Mutating a nanobody against a Lachnospiraceae helix-turn-helix protein

The target is a helix-turn-helix protein from Lachnospiraceae, or possibly one domain of that protein, and the binder is a nanobody of 122 residues. All structures and binding changes described here are computed from predicted interfaces, and none is measured.

Target sequence: MEESGGTTEKIGERIYKQRKRKRLTQQELADKMYIPKSTISAYENNKVDIKGSVITELSRHLETTPNYLLGYETSNNSFVNEALELLQSIKDEKVQEILIVQIKTITNKLEDTEERRRLHG

Starting nanobody: QVQLVESGGGSAQPGGSLRLSCAVSGSISNIRALGWFRQAPGKQRELVARIYVLLDVPNYADSVKGRFTISRDNGWNTVYLQSNSLKPEDSAVYYCNVAVRIGGTIYYESYWGQGTQVTVSS

Predicted starting complex, target first:
């Protein structure tokens, strides 16, 4: 059974796509990152492994994330994914502070409940 | 803030050698390139050699390839330029240069030394 194309894409193709989206040549990206152009080419052609520090710099200069470039999902949990999307839409710092306090209160209460069960169980 | 102190300049005969040193101090955690530029009278400042820190690889101007070697100490506190087979065309003021990334941005600041004169007799 062949896998669908989306799960077979390698990091080099993702780098290429993001570079083209930014309208950068390989030389321009290399100059911005202070690395050789031939190294950018090797990365895009999947010829060499990429150091983690380079993946971080690529993400920064291409305005993307290491997770996107690596093809790595941050969570399989739909609750966590939905929560992240909602929290990212909240820009007001006071609201952010209130939400954090409430989340901490809830998690502390849940931990206290689990601890009582262990002691009586 | 980064401070740069060059040494090792002077006079040489054609075919001779000089070793330049640059001591780098201050906030060095975000250095992305360090090396040497030079400027002869009436000419623009030009790259001689530098090390791309991220991959620890050198980059040389075509005019010095095979004759000059750039190197550094393990701590990135000193960069060296071993200048062999010197020619009168190599006569210039040599400047140490570092490129430092500004925080988490994609922008860089350049820091320059005061320069050291290299003179190769004609």
């Amino acid at each position: 059974m062949e896998e669908s194309g989306g799960t077979t894409e390698k990091i080099g193709e993702r780098i290429y796509k993001q570079r083209k989206r930014k309208r950068l040549t390989q030389q321009e990206l290399a100059d911005k990152m202070y690395i050789p152009k031939s190294t950018i080419s090797a990365y895009e052609n999947n010829k060499v492994d990429i150091k983690g520090s380079v993946i971080t710099e690529l993400s920064r200069h291409l305005e993307t994330t290491p997770n996107y470039l690596l093809g790595y999902e941050t969570s399989n949990n739909s609750f966590v994914n939905e929560a992240l999307e909602l929290l990212q839409s909240i820009k007001d710092e006071k609201v952010q502070e209130i939400l954090i306090v409430q989340i901490k209160t809830i998690t502390n209460k849940l931990e206290d409940t689990e601890e009582r069960r262990r002691l009586h169980g | 803030q980064v401070q740069l102190v060059e040494s090792g300049g002077g006079s040489a005969q054609p075919g001779g050698s000089l070793r330049l040193s640059c001591a780098v101090s201050g906030s060095i955690s975000n250095i992305r390139a360090l090396g040497w530029f030079r400027q002869a009278p009436g000419k623009q400042r030009e790259l001689v050699a530098r090390i791309y820190v991220l991959l620890d690889v050198p980059n040389y101007a075509d005019s010095v390839k095979g004759r000059f070697t750039i190197s550094r100490d393990n701590g990135w506190n000193t960069v060296y330029l071993q200048s062999n087979s010197l020619k009168p065309e190599d006569s210039a003021v040599y400047y140490c240069n570092v490129a430092v990334r500004i925080g988490g941005t994609i922008y860089y600041e350049s820091y320059w030394g005061q320069g050291t004169q290299v003179t190769v007799s004609s």

The site combines the target's loop residues Tyr34, Ile35, Pro36 and Lys51 with its helical residues Met33, Thr39, Tyr43, Ser53, Val54, Glu57, Arg60 and His61. Numbering runs sequentially along each chain and follows no antibody scheme. Every mutation is in the nanobody and is made on the current lead, the best design so far, which at first is the starting sequence.

The predicted binding outcome for the first round, Y52R+Y108N, is a large loss against the starting design. Tyr52 in CDR2 originally rests against the target's Tyr34, Ile35 and Pro36, while Tyr108 in CDR3 touches Tyr34 and hydrogen-bonds to the backbone of the target's Lys32. The variant cannot be placed reliably. Exchanging both rings for polar groups may leave this largely nonpolar patch poorly covered.

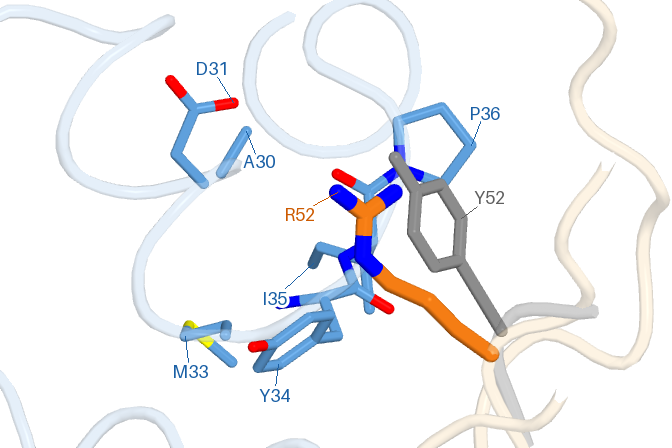
Y52R is overlaid on the earlier pose near target Tyr34, Ile35 and Pro36, with the old side chain gray, the new one orange and the target blue. Only one of the repeated predictions is pictured each time, with dashes for its possible hydrogen bonds; a bond that most other predictions lack is treated as absent in the text.

The Y52R+R101Y variant is also built from the starting design, and it is predicted to be the weaker binder. Besides replacing the ring at 52, it removes the CDR3 residue Arg101, which forms a salt bridge with the target's Glu57 but lies near the like-charged Arg60. No dependable pose emerges. Arginine at 52 is common to both losses, which casts suspicion on it without isolating it.

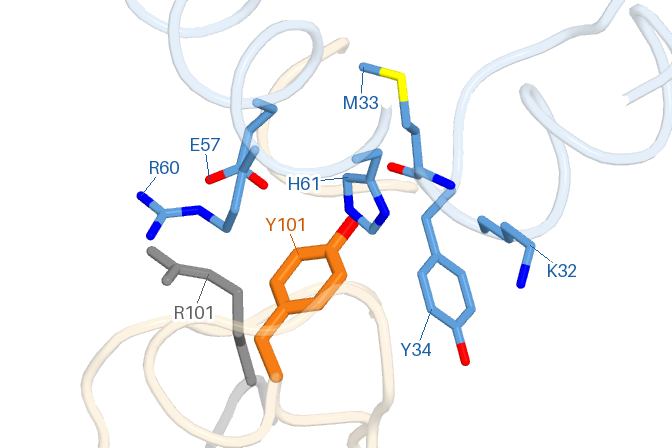
R101Y is overlaid on the earlier pose near target Tyr34, Glu57, Arg60 and His61.

If A33Q+T105D is introduced, the modelled verdict for binding is severe impairment. The nanobody's Ala33 in CDR1 sits against the target's Tyr34, and Thr105 in CDR3 only grazes the target's Arg60. Glutamine may be too long or polar for the first position, or aspartate may disturb the loop at the second, but the variant's placement is too uncertain to tell.

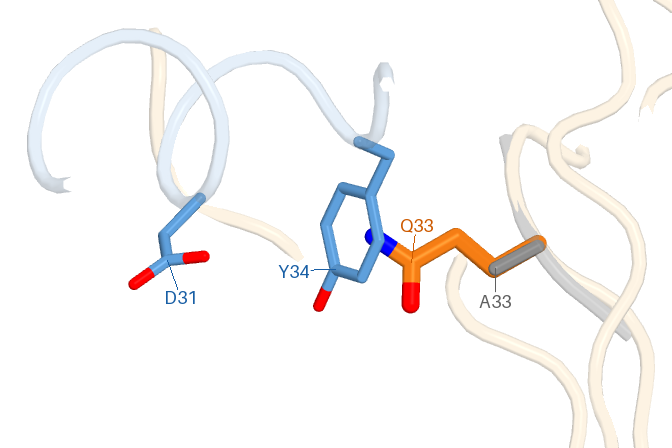
A33Q is overlaid on the earlier pose beside target Asp31 and Tyr34.

As for Y52F+Y107D, the nanobody is expected to bind about as well as before, and the lead is unchanged. Phe52 keeps the contacts with the target's Tyr34, Ile35 and Pro36, which suggests that the ring matters more than its hydroxyl. Position 107 in CDR3 has no persistent target contact with either side chain. The nanobody's Arg50 loses touch with Tyr34, at no evident net cost.

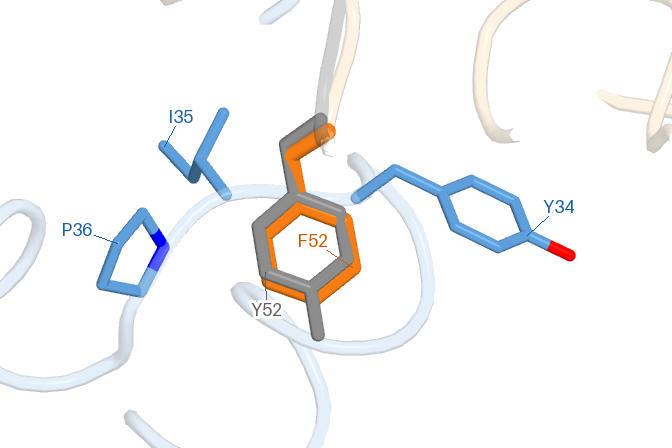
Y52F is shown with target Tyr34, Ile35 and Pro36.

In silico, the affinity of L55V improves over the current lead. Leu55 in CDR2 touches the target's Ile35 and Thr39, whereas the shorter Val55 touches only Ile35. The contacts alone do not explain the gain, although a compact side chain may let the loop settle more comfortably. L55V is carried forward.

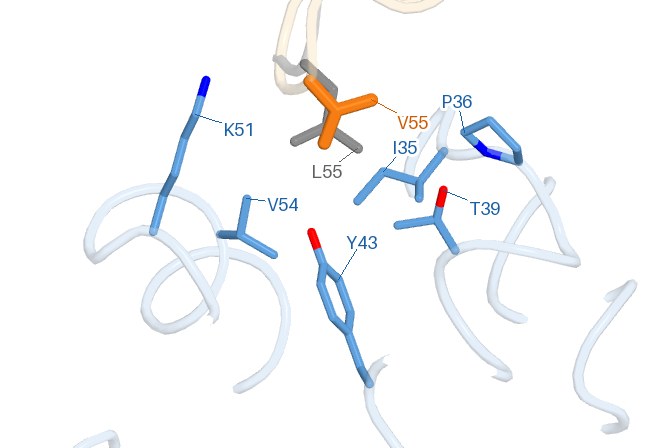
L55V is shown with target Ile35, Pro36, Thr39 and Val54.

The computed outcome for L54S+T105R, measured against this new lead only in the model, is a heavy loss. The nanobody's Leu54 in CDR2 nestles among the target's Ile35, Ser53, Val54 and Glu57. Serine offers much less nonpolar surface there, and arginine at 105 could bring a positive charge near the target's Arg60. Either might contribute, and no reliable pose is available to separate them.

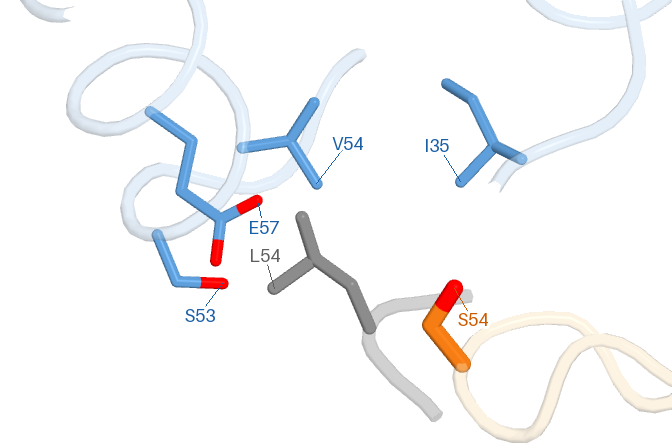
L54S is shown with target Ile35, Ser53, Val54 and Glu57.

Built from the same lead, L54G+T105S is predicted to be much the weaker binder. Again the complex is poorly defined. Threonine to serine is a mild change at the edge of the interface, whereas glycine deletes the whole leucine side chain and loosens the backbone. Position 54 is therefore the likelier cause, though it is not tested alone.

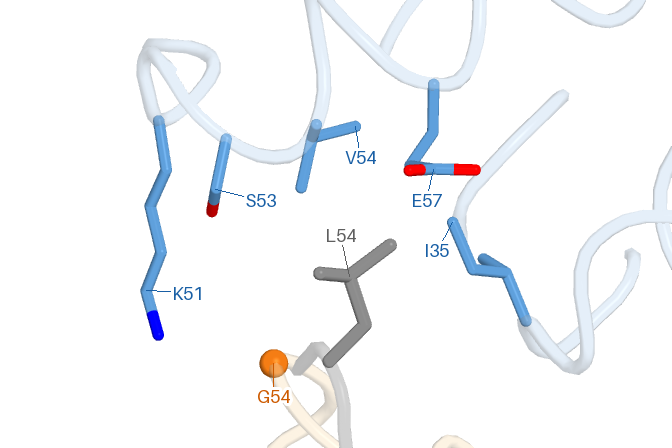
L54G is overlaid on the earlier pose near target Ile35, Lys51, Ser53, Val54 and Glu57.

With Y52W+G104D introduced, the predicted verdict is impairment. Tryptophan keeps an aromatic group at 52 but may be too bulky beside the target's Tyr34 and Pro36. Gly104 in CDR3 makes a backbone hydrogen bond to the target's Arg60, and aspartate, despite its complementary charge, may not adopt the same backbone shape. The variant's pose is too doubtful to test either idea.

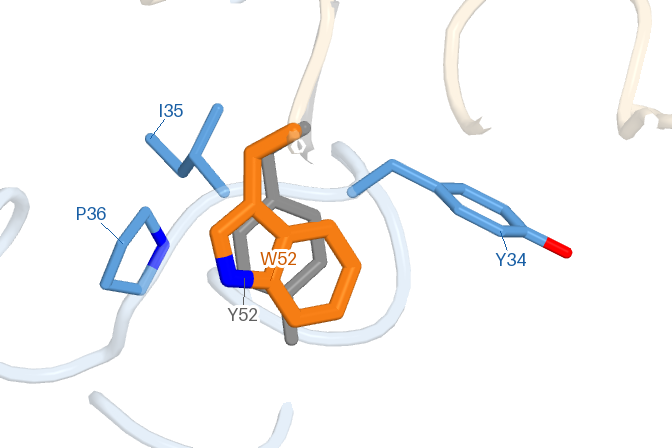
Y52W is shown with target Tyr34, Ile35 and Pro36.

As for T105I, the nanobody ends up binding worse in the model. Ile105 gives up threonine's faint contact with the target's Arg60, and the backbone hydrogen bond from neighbouring Gly104 to Arg60 also disappears. A residue that hardly meets the target may thus matter by positioning the loop. This result also cautions against blaming the earlier losses wholly on the partners of the mutations at 105.

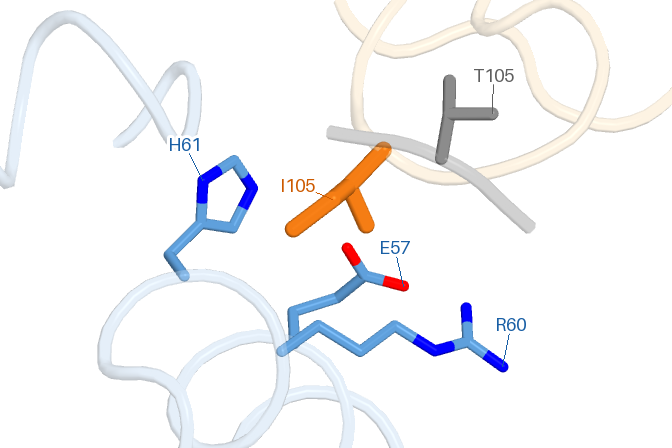
T105I is shown with target Glu57, Arg60 and His61.

The computed affinity of L54V+R101S declines sharply relative to the current lead. Valine is nonpolar but may lack leucine's reach into the patch around the target's Ile35 and Val54. Serine at 101 cannot reproduce arginine's salt bridge to the target's Glu57 and is probably too short to lie against Glu57 and Arg60. The model finds no convincing arrangement, so the share of each is unknown.

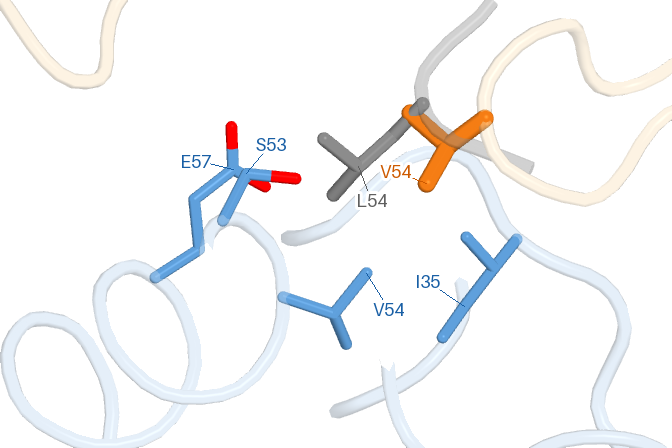
L54V is shown with target Ile35, Ser53, Val54 and Glu57.

For R50K+Y108R, the predicted binding outcome is a large loss against the current lead. Arg50 in CDR2 and Tyr108 both lean on the target's Tyr34, and Tyr108 also bonds to the Lys32 backbone. Lysine keeps the charge at 50 but lacks arginine's flat end group, while arginine at 108 adds a charge that may be unwelcome near the target's Lys32. These remain guesses, since the variant has no trustworthy pose.

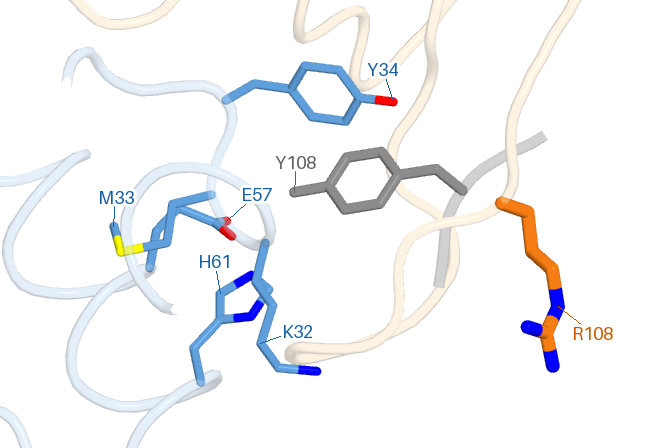
Y108R is overlaid on the earlier pose near target Lys32, Met33 and Tyr34.

The A99I+Y108T variant, built from the current lead, is predicted to be the stronger binder. Ile99 in CDR3 retains alanine's contact with the target's Tyr34 and offers a larger nonpolar surface. Thr108 only brushes Tyr34 and gives up the hydrogen bond to the Lys32 backbone, so tyrosine at 108 is not indispensable. Isoleucine may take over covering the ring as position 108 shrinks, but neither mutation can be credited alone. Both are carried forward.

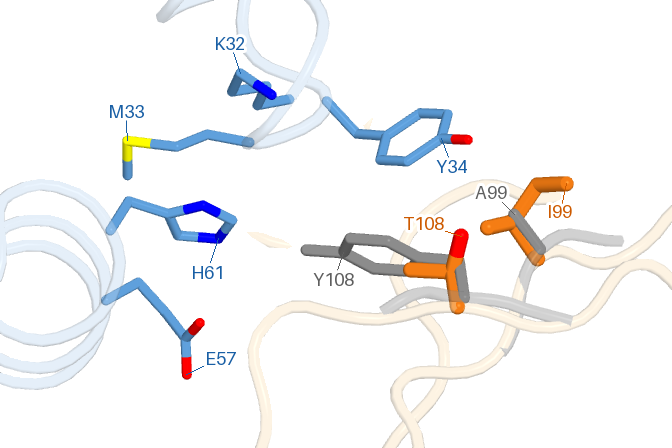
A99I+Y108T is shown with target Lys32, Met33 and Tyr34.

If A33V+R101T is introduced, the expected verdict is essentially no change, and the lead stays as it is. The nanobody's Val33 still meets the target's Tyr34, and Thr108 gains a hydrogen bond to that residue. Thr101 makes no lasting target contact, so it loses both the salt bridge to Glu57 and the unfavorable proximity to Arg60. These effects may offset one another.

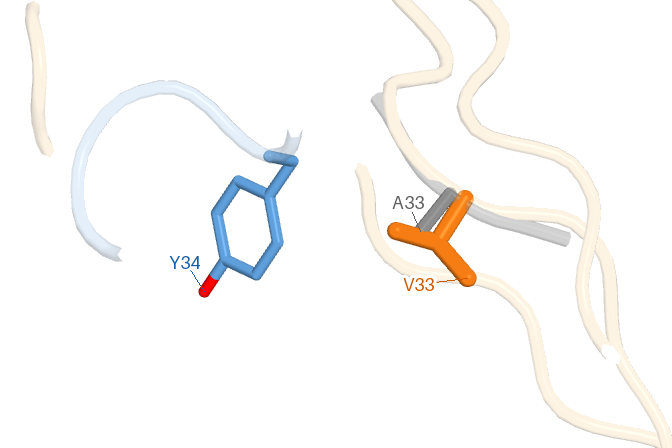
A33V is shown beside target Tyr34.

As for Y52T, the nanobody is predicted to bind far worse. Threonine cannot be expected to span the target's Tyr34, Ile35 and Pro36 as tyrosine does, and the variant has no well-defined pose. Because this mutation stands alone, it gives the clearest evidence that position 52 matters. Together with the tolerated phenylalanine, it points to a need for a ring of about the original size.

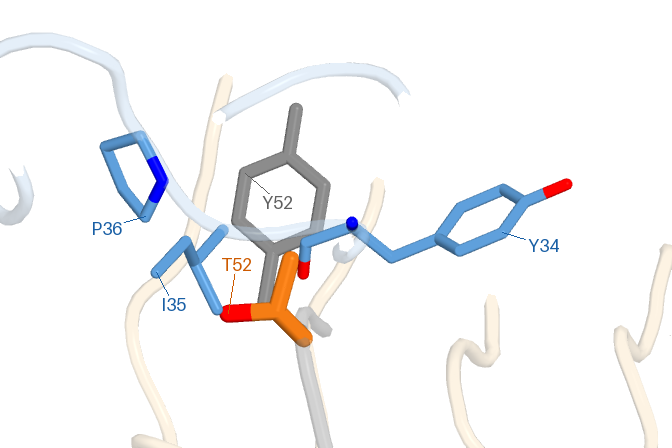
Y52T is shown with target Tyr34, Ile35 and Pro36.

In silico, the affinity of L54I+V55I falls far below that of the current lead. The nanobody's Ile54 still touches the target's Val54 and Glu57, but loses leucine's contacts with Ile35 and Ser53 and the backbone hydrogen bond to Lys51. Ile55 adds Pro36 and Thr39 to its contact with Ile35, and the salt bridge from Arg101 to Glu57 is lost. Branching close to the backbone at 54, extra bulk at 55, or both may shift the fit.

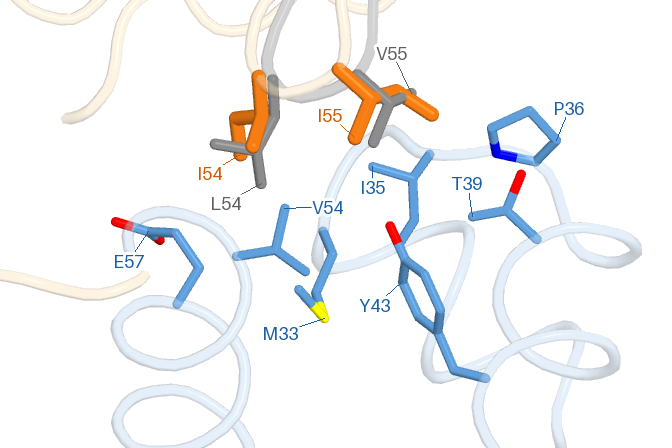
L54I+V55I is shown with target Ile35, Pro36, Thr39, Val54 and Glu57.

The predicted outcome for V57I+R101Q, with the current lead as the point of comparison, is a gain. The nanobody's Ile57 in CDR2 keeps valine's contact with the target's Pro36, using a slightly larger side chain. Gln101 replaces the salt bridge to the target's Glu57 with a hydrogen bond and removes the positive charge near Arg60. Keeping a polar link without the repulsion is a plausible benefit, though the two mutations are not separated. Both are carried forward.

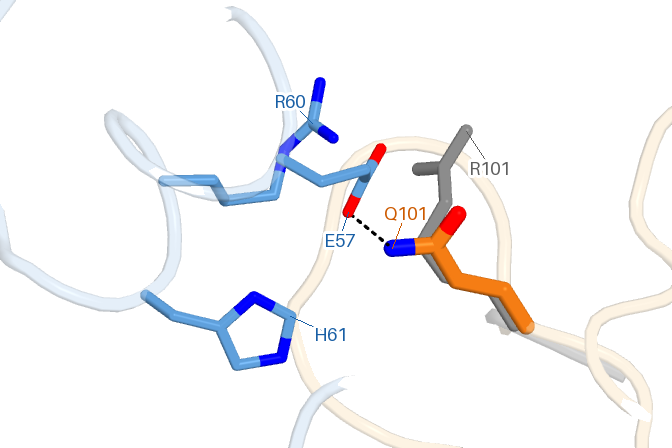
R101Q is shown with target Glu57, Arg60 and His61.

The best design overall is L55V+V57I+A99I+R101Q+Y108T. It is predicted to bind far better than the starting nanobody, and its modelled interface is moderately confident.

Final nanobody: QVQLVESGGGSAQPGGSLRLSCAVSGSISNIRALGWFRQAPGKQRELVARIYVLVDIPNYADSVKGRFTISRDNGWNTVYLQSNSLKPEDSAVYYCNVIVQIGGTIYTESYWGQGTQVTVSS

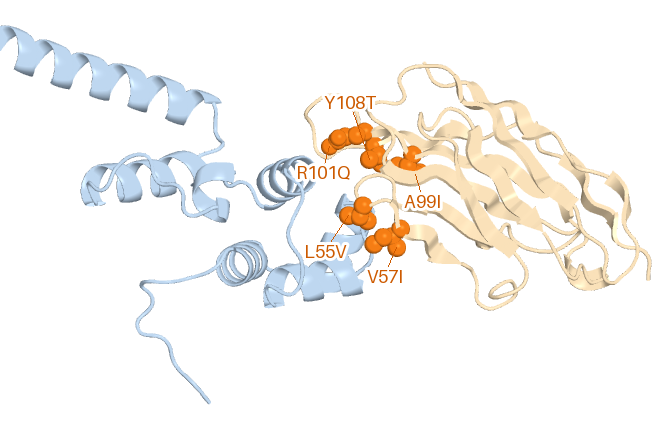
The whole final complex is shown with the target pale blue, the nanobody pale orange and the side chains that differ from the start as orange spheres.

The predictions favor close, mostly nonpolar coverage of the target's Tyr34, Ile35 and Pro36. On the nanobody, this means tyrosine or phenylalanine at 52, compact valine at 55, alanine or valine at 33, and isoleucines at 57 and 99, the latter paired with threonine at 108. They also favor leucine at 54 against the target's Ile35, Ser53, Val54 and Glu57, since every replacement tried, always alongside another mutation, brings a large predicted loss.

On the charged part of the site, the favored design meets the target's Glu57 with a salt bridge from its Arg32 and a hydrogen bond from neutral Gln101. It keeps Gly104 and Thr105 for the backbone bond to the target's Arg60, with Ile106 lying against Arg60 and His61. The predictions argue against losing the ring at 52, shrinking or reshaping Leu54, and disturbing the loop at 104 and 105. More tentatively, they discourage tryptophan at 52, glutamine at 33, and asparagine or arginine at 108.